Interviewer: The target is a DUF5659 domain-containing protein from Bacillales.

Its sequence is: MAESKKFFAERDKIDYLLQKGYRITGVTENVSGAFVEFTKTDSTKEKETLHIMTADARKYFSSILLNKQKF

The starting minibinder is: SNPRVRLILQFVGVHAGLVEEAEAAPGTGSKEEVRDLIAFLNLVKMLRRVVRKAIREVRDPGDIRALKRNKRIVRRLIRRLIILIRRRAAQ

Modelled complex:
């Protein structure tokens, strides 16, 4: 239940950056979750990092990247 | 190394962690749980296709070796998920 609320919040953060033209350019895992780097398309200095902890959110951003195949 | 290759390998790590978490969790065997695991299996199969494609496109021998090593890792993740799904469905 609390995990569902956390997932939706993490999903919303991911969606916001994707909507603003960012793409996923890196991910680093540690014991506290995934740190996901987003870089704005056609930029090398507009970068954001999200700390994504829920399993469902990690599956979510992976699905977007793998389905789009736009690395 | 190639940034695309590096990102692919990082995602293999993400999926390996997710499989480990799924195996460690106390499962319920509910239809929802099994459905979610099957969806996750399909995602890992998609990762396998991405790795296979990268192996065909990449030229650097070091990157090819890393991708092939990780292709084997992904194959094992798929097998582990299939086993987990069967166990949860049998509960």
């Amino acid at each position: 239940m609390a995990e569902s609320k956390k997932f939706f919040a993490e999903r919303d953060k991911i969606d916001y950056l994707l909507q603003k033209g960012y793409r996923i350019t890196g991910v680093t895992e540690n014991v506290s979750g995934a740190f996901v780097e987003f870089t704005k398309t056609d930029s090398t200095k507009e970068k954001e990092t999200l700390h994504i902890m829920t399993a469902d959110a990690r599956k979510y951003f992976s699905s977007i990247l793998l389905n789009k195949q736009k690395f | 190394s190639n940034p695309r290759v590096r990102l692919i390998l990082q995602f293999v790590g993400v999926h390996a962690g997710l499989v480990e978490e799924a195996e460690a969790a106390p499962g319920t065997g509910s239809k929802e749980e099994v459905r979610d695991l099957i969806a996750f299996l399909n995602l890992v199969k998609m990762l396998r296709r991405v790795v296979r494609k990268a192996i065909r496109e990449v030229r650097d021998p070091g990157d090819i070796r890393a991708l092939k090593r990780n292709k084997r890792i992904v194959r094992r993740l798929i097998r582990r998920l299939i086993i987990l799904i069967r166990r949860r469905a049998a509960q």

Every structure and binding outcome discussed here comes from computation, not from measurement.

In the first trial, would L7M bind the target better or worse than the starting design?

Designer: Far worse, by prediction. Binder L7, on helix 1, rests against target G26, L65 and F71. With methionine there, the binder cannot be placed reliably. Both residues are hydrophobic, so leucine's branched shape may matter. The starting design remains the parent sequence, which changes only when a trial improves on it.

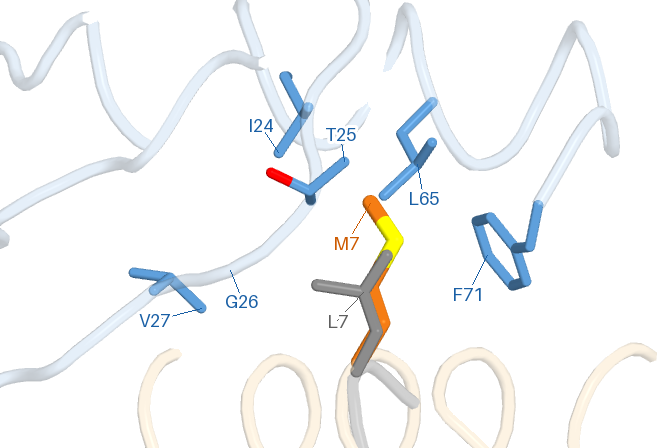
L7M is laid onto the parent's pose near target G26, L65 and F71, with the old side chain gray, the new one orange and target residues blue. In every panel, a dashed line is a polar contact in that particular model; the text follows the consensus of the predictions, so the two can differ.

Interviewer: Is L7R together with F11V worth pursuing for binding?

Designer: No, it is predicted to bind worse. Binder R7 keeps only target F71. Binder F11, a turn along helix 1, touches target I24, V27, F61, S62 and L65, whereas valine meets L65, L66 and F71. Both positions let go of the target's strands, but their effects can't be separated.

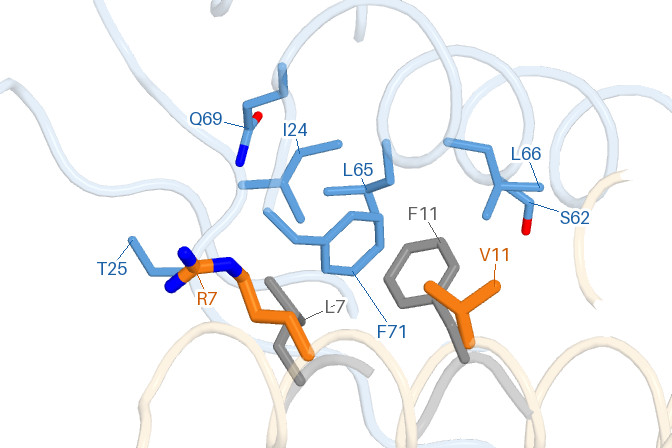
L7R and F11V are shown with target I24, L65, L66 and F71.

Interviewer: Does L43T damage binding?

Designer: It does; modelled binding suffers badly. From helix 2, binder L43 lies across K59, S62, S63 and L66 of the target's helix. Threonine only grazes L66, and is probably too short and polar to cover that surface.

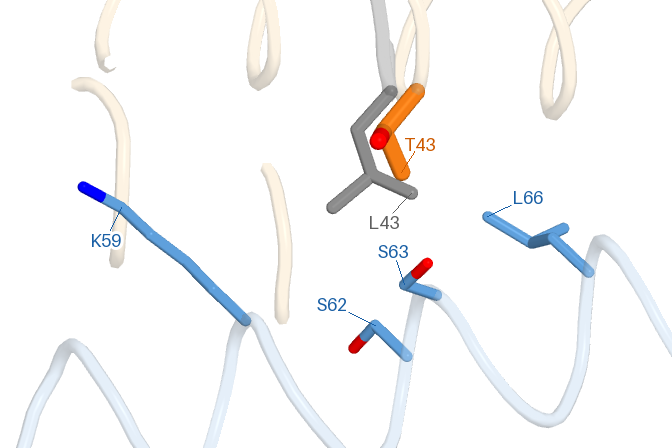
L43T is shown with target K59, S62, S63 and L66.

Interviewer: True or false: V14N strengthens binding.

Designer: False; predicted binding gets much weaker. Binder V14, on helix 1, sits against V27 and E29 on a target strand, and the variant has no dependable bound arrangement. Asparagine's amide needs hydrogen-bond partners, so burying it here may be costly.

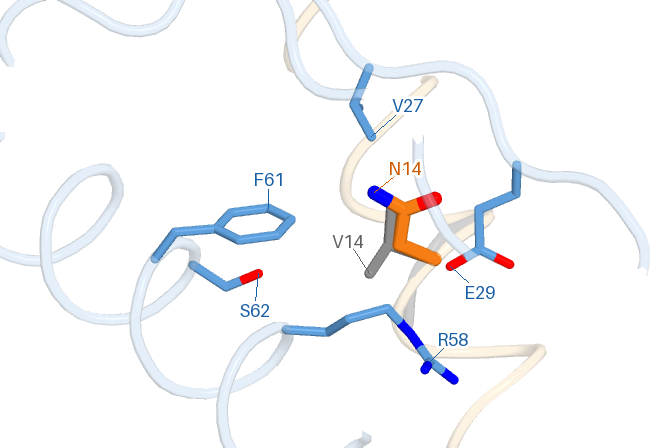
V14N is laid onto the parent's pose near target V27, E29 and F61.

Interviewer: In what direction, if any, would L18Y with L43E move binding?

Designer: Downward, in the prediction. Binder L18, on helix 1, meets target A55, R58 and K59, while tyrosine meets E29 and R58. Binder E43 retains only target L66, and binder F11 shifts away from target I24, V27 and F61. The thinner coverage at position 43 recalls L43T, though either edit could be responsible.

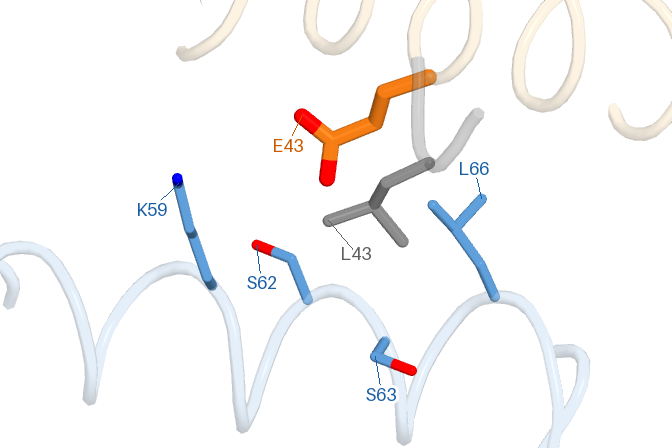
L43E is shown with target K59, S62, S63 and L66.

Interviewer: Would M46Q with L47P bind better or worse than the parent sequence?

Designer: Much worse, as computed. Binder M46 and L47 both lean on target L66, and M46 also reaches target N67. The variant finds no trustworthy placement. Proline may disrupt helix 2 and glutamine offers less hydrophobic surface, but neither is tested alone.

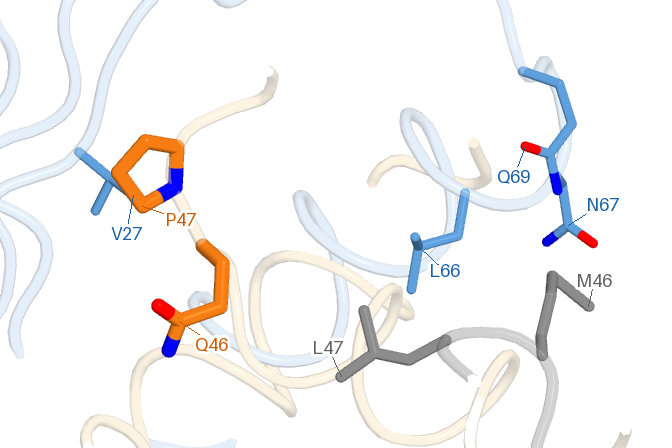
M46Q and L47P are laid onto the parent's pose near target L66 and N67.

Interviewer: Is E21R worth pursuing?

Designer: No, it is expected to bind worse. Binder E21, on helix 1, forms a salt bridge with target R58. Arginine puts a positive charge beside that positive residue, probably turning attraction into repulsion.

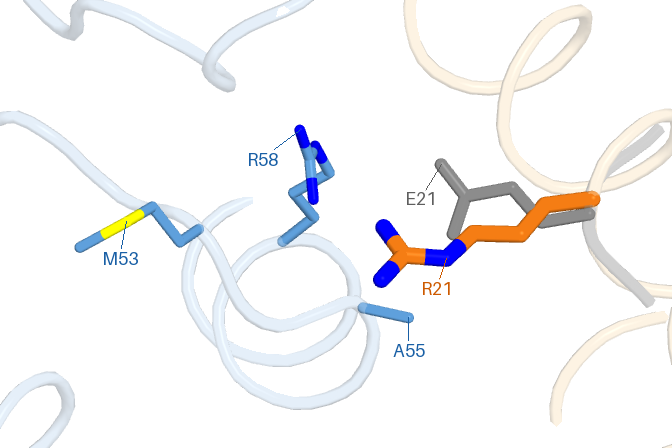
E21R is shown with target M53, A55 and R58.

Interviewer: Assess whether F40I damages binding.

Designer: It does; predicted binding falls sharply. Either side chain at this helix 2 position touches target K59, although binder F11 loses target I24 in the variant. A flat ring may cover the lysine's hydrocarbon stem better, but the contacts don't explain so large a drop.

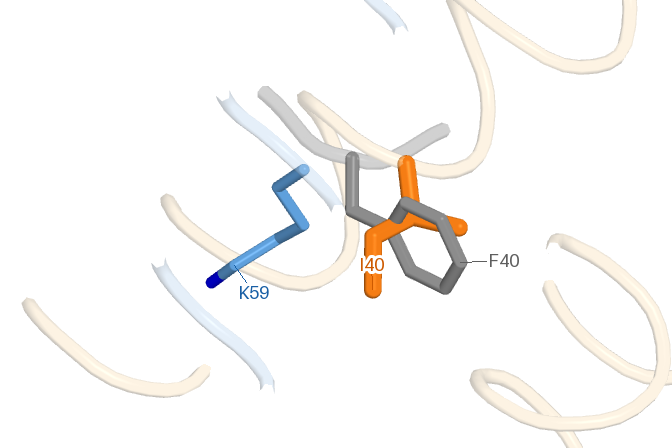
F40I is shown with target K59.

Interviewer: True or false: Q10I with F11Y strengthens binding.

Designer: False; modelled binding gets far weaker. Binder Q10, on helix 1, hydrogen-bonds to the backbone of target V27. Isoleucine still touches V27 but cannot make that bond. Binder Y11 keeps target F61, S62 and L65 while losing I24 and V27. The missing bond, the added hydroxyl in a greasy site, or both could be to blame.

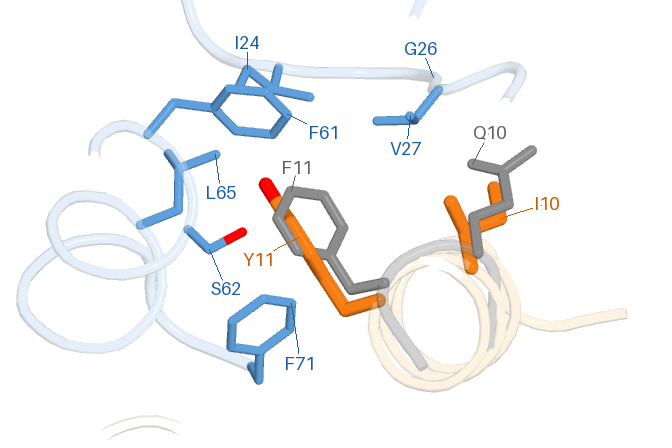
Q10I and F11Y are shown with target I24, V27, F61, S62 and L65.

Interviewer: Which way, if any, would L7F with V50M move binding?

Designer: Steeply downward, by prediction. Binder F7 adds target I24, T25 and V27 to leucine's contacts, and binder M50, on helix 2, keeps valine's contacts with target L66 and F71. However, binder Q10 loses its hydrogen bond and binder I8 loses target F71. The added bulk may displace neighbours, so touching more of the target need not help.

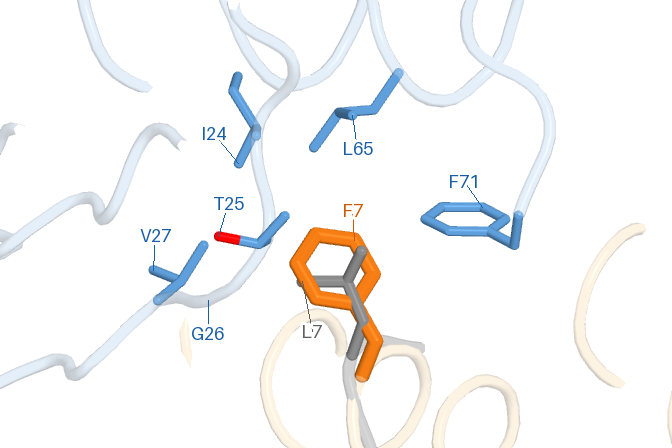
L7F is shown with target I24, T25, G26, V27, L65 and F71.

Interviewer: Would L18Q bind better or worse than the parent sequence?

Designer: Far worse, the prediction says. Binder L18 nestles among target A55, R58 and K59, and with glutamine the complex is too uncertain to describe. Arginine and lysine have long hydrocarbon stems, so this patch may prefer a nonpolar partner despite its charge.

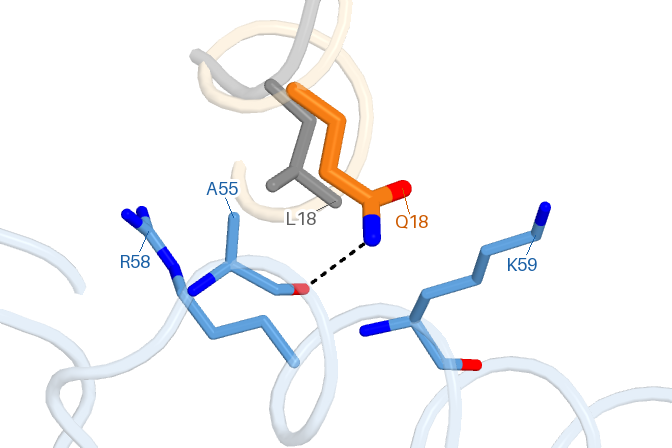
L18Q is shown with target A55, R58 and K59.

Interviewer: Is G17R worth pursuing?

Designer: Yes, it is predicted to bind better. Binder G17, on helix 1, hardly reaches target E29. Arginine lies against E29, forms a salt bridge with it and hydrogen-bonds to the backbone of target N30. Those gains apparently outweigh the nearby positive charge of target R58. G17R joins the parent sequence.

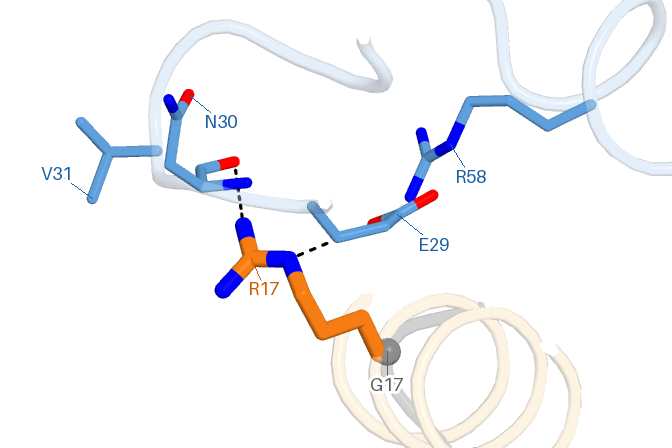
G17R is shown with target E29, N30, V31 and R58.

Interviewer: Does F11R with L18N damage binding?

Designer: It does; computed binding suffers severely. In the parent sequence, binder F11 sits among target I24, V27, F61, S62 and L65, and binder L18 meets target A55 and R58. The variant has no reliable placement, plausibly because two hydrophobic contacts turn charged or polar at once.

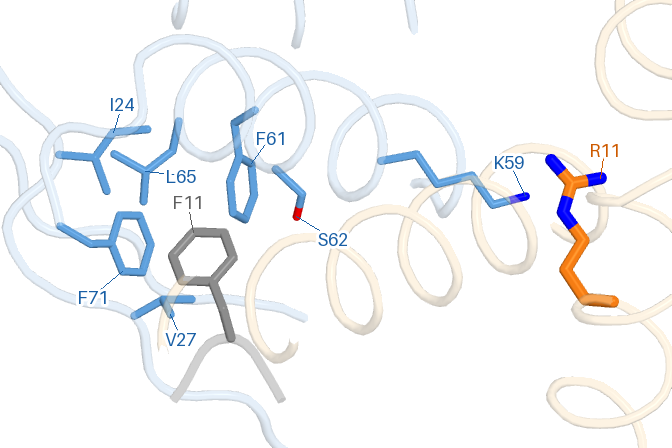
F11R is laid onto the parent's pose near target I24, V27, F61 and L65.

Interviewer: True or false: K53E strengthens binding.

Designer: False; predicted binding is essentially unchanged. Neither lysine nor glutamate at this helix 2 position makes lasting contact with the target, which probably explains why reversing the charge matters so little. The edit is not kept.

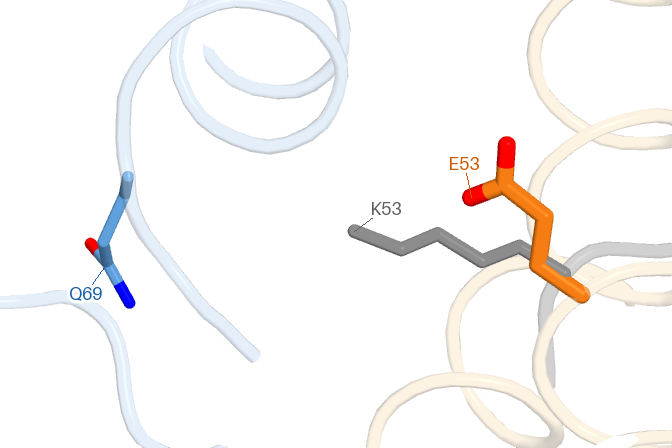
K53E is shown with target Q69.

Interviewer: In what direction, if any, would E21D with M46L move binding?

Designer: Downward, as modelled. Binder D21 preserves the salt bridge to target R58, and binder L46 touches target L66 and N67 just as methionine does. Both side chains are shorter, but the contacts give no clear reason for the loss.

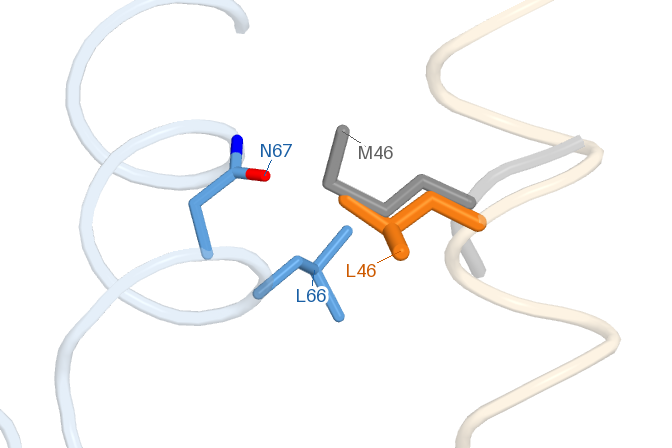
M46L is shown with target L66 and N67.

Interviewer: Would F40K bind better or worse than the parent sequence?

Designer: Worse, by prediction. A ring resting on target K59 gives way to a positive charge beside it. Binder H15 gains a hydrogen bond to target S62, but binder D36 comes near target D56, another pair of like charges. Repulsion may contribute, though uncharged isoleucine also fares poorly at position 40, suggesting the ring itself matters.

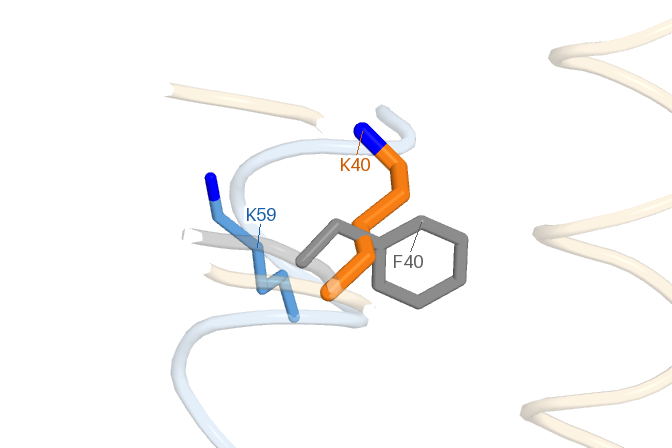
F40K is shown with target K59.

Interviewer: Is L47I worth pursuing?

Designer: Not for binding, which is predicted to stay about the same. Binder I47 keeps leucine's contact with target L66 and adds target F71. Meanwhile binder R17 loses its salt bridge, binder M46 loses target N67 and binder V50 loses target L66. Gains and losses may cancel, and the parent sequence keeps L47.

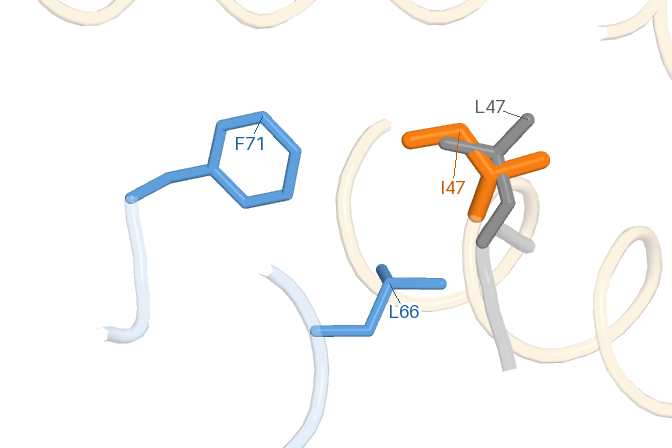
L47I is shown with target L66 and F71.

Interviewer: Assess whether L18D with L43W damages binding.

Designer: It does; expected binding drops greatly. Both binder leucines lie against the target's helix, and without them no credible complex emerges. Aspartate could in principle pair with target R58, but it removes nonpolar surface, while tryptophan may be too bulky beside target S62 and L66. Their shares of the loss are unknown.

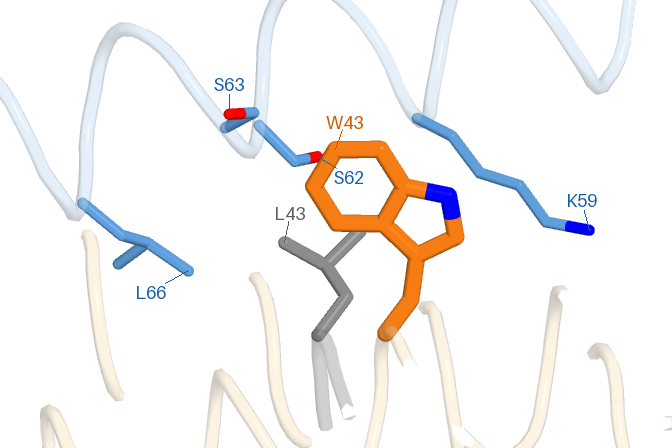
L43W is shown with target K59, S62, S63 and L66.

Interviewer: True or false: F11L with G13R strengthens binding.

Designer: True, predicted binding improves. Binder L11 gives up target I24, V27 and F61, keeps S62 and L65, and gains L66. Also on helix 1, binder G13 has no stable contact, while R13 just brushes target E29. Leucine may suit the target's helix, and replacing glycine may steady the binder's, but neither edit can be credited alone. Both are carried forward.

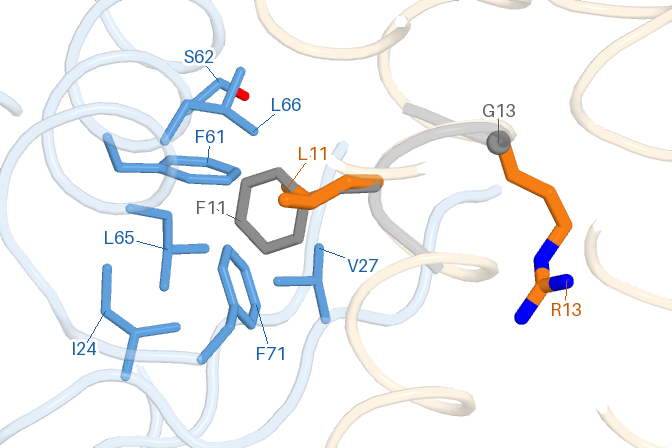
F11L and G13R are shown with target I24, V27, F61, S62, L65 and L66.

Interviewer: Which design comes out best overall?

Designer: The one carrying F11L, G13R and G17R. It is predicted to bind far better than the start, with a confidently modelled interface. In this complex, binder R17 lies against target E29 and V31, while its earlier salt bridge and hydrogen bond are not evident.

Its sequence is: SNPRVRLILQLVRVHARLVEEAEAAPGTGSKEEVRDLIAFLNLVKMLRRVVRKAIREVRDPGDIRALKRNKRIVRRLIRRLIILIRRRAAQ

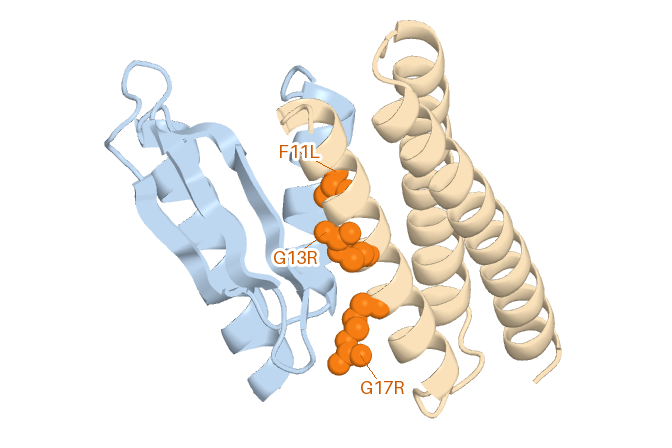
The whole final complex shows the target in pale blue and the binder in pale orange, with side chains that differ from the start as orange spheres.

Interviewer: What does this target want from a binder?

Designer: The predictions favor two helices presenting well-fitted hydrophobic side chains. Single edits make the clearest case for binder L7 against target G26, L65 and F71, binder V14 against target V27 and E29, and binder L18 against target A55 and R58. On helix 2, they support the ring of F40 on target K59 and L43 along the target's helix. Binder L11, M46, L47 and V50 surround target L66. Position 47 tolerates isoleucine, while evidence for the other three comes only from paired edits.

Around that core, the predictions favor glutamate at binder 21 facing target R58 and arginine at binder 17 beside target E29. Binder Q10's hydrogen bond to the backbone of target V27 also looks worth keeping, as does binder R13 alongside L11, though neither is tested alone.

They argue against polar or charged replacements in the core, a positive charge at binder 21 or 40 and, less directly, extra bulk or a proline within helix 2. Hydrophobicity alone is not enough, since both L7M and F40I are predicted to weaken binding greatly. The side chain's shape appears to matter as well.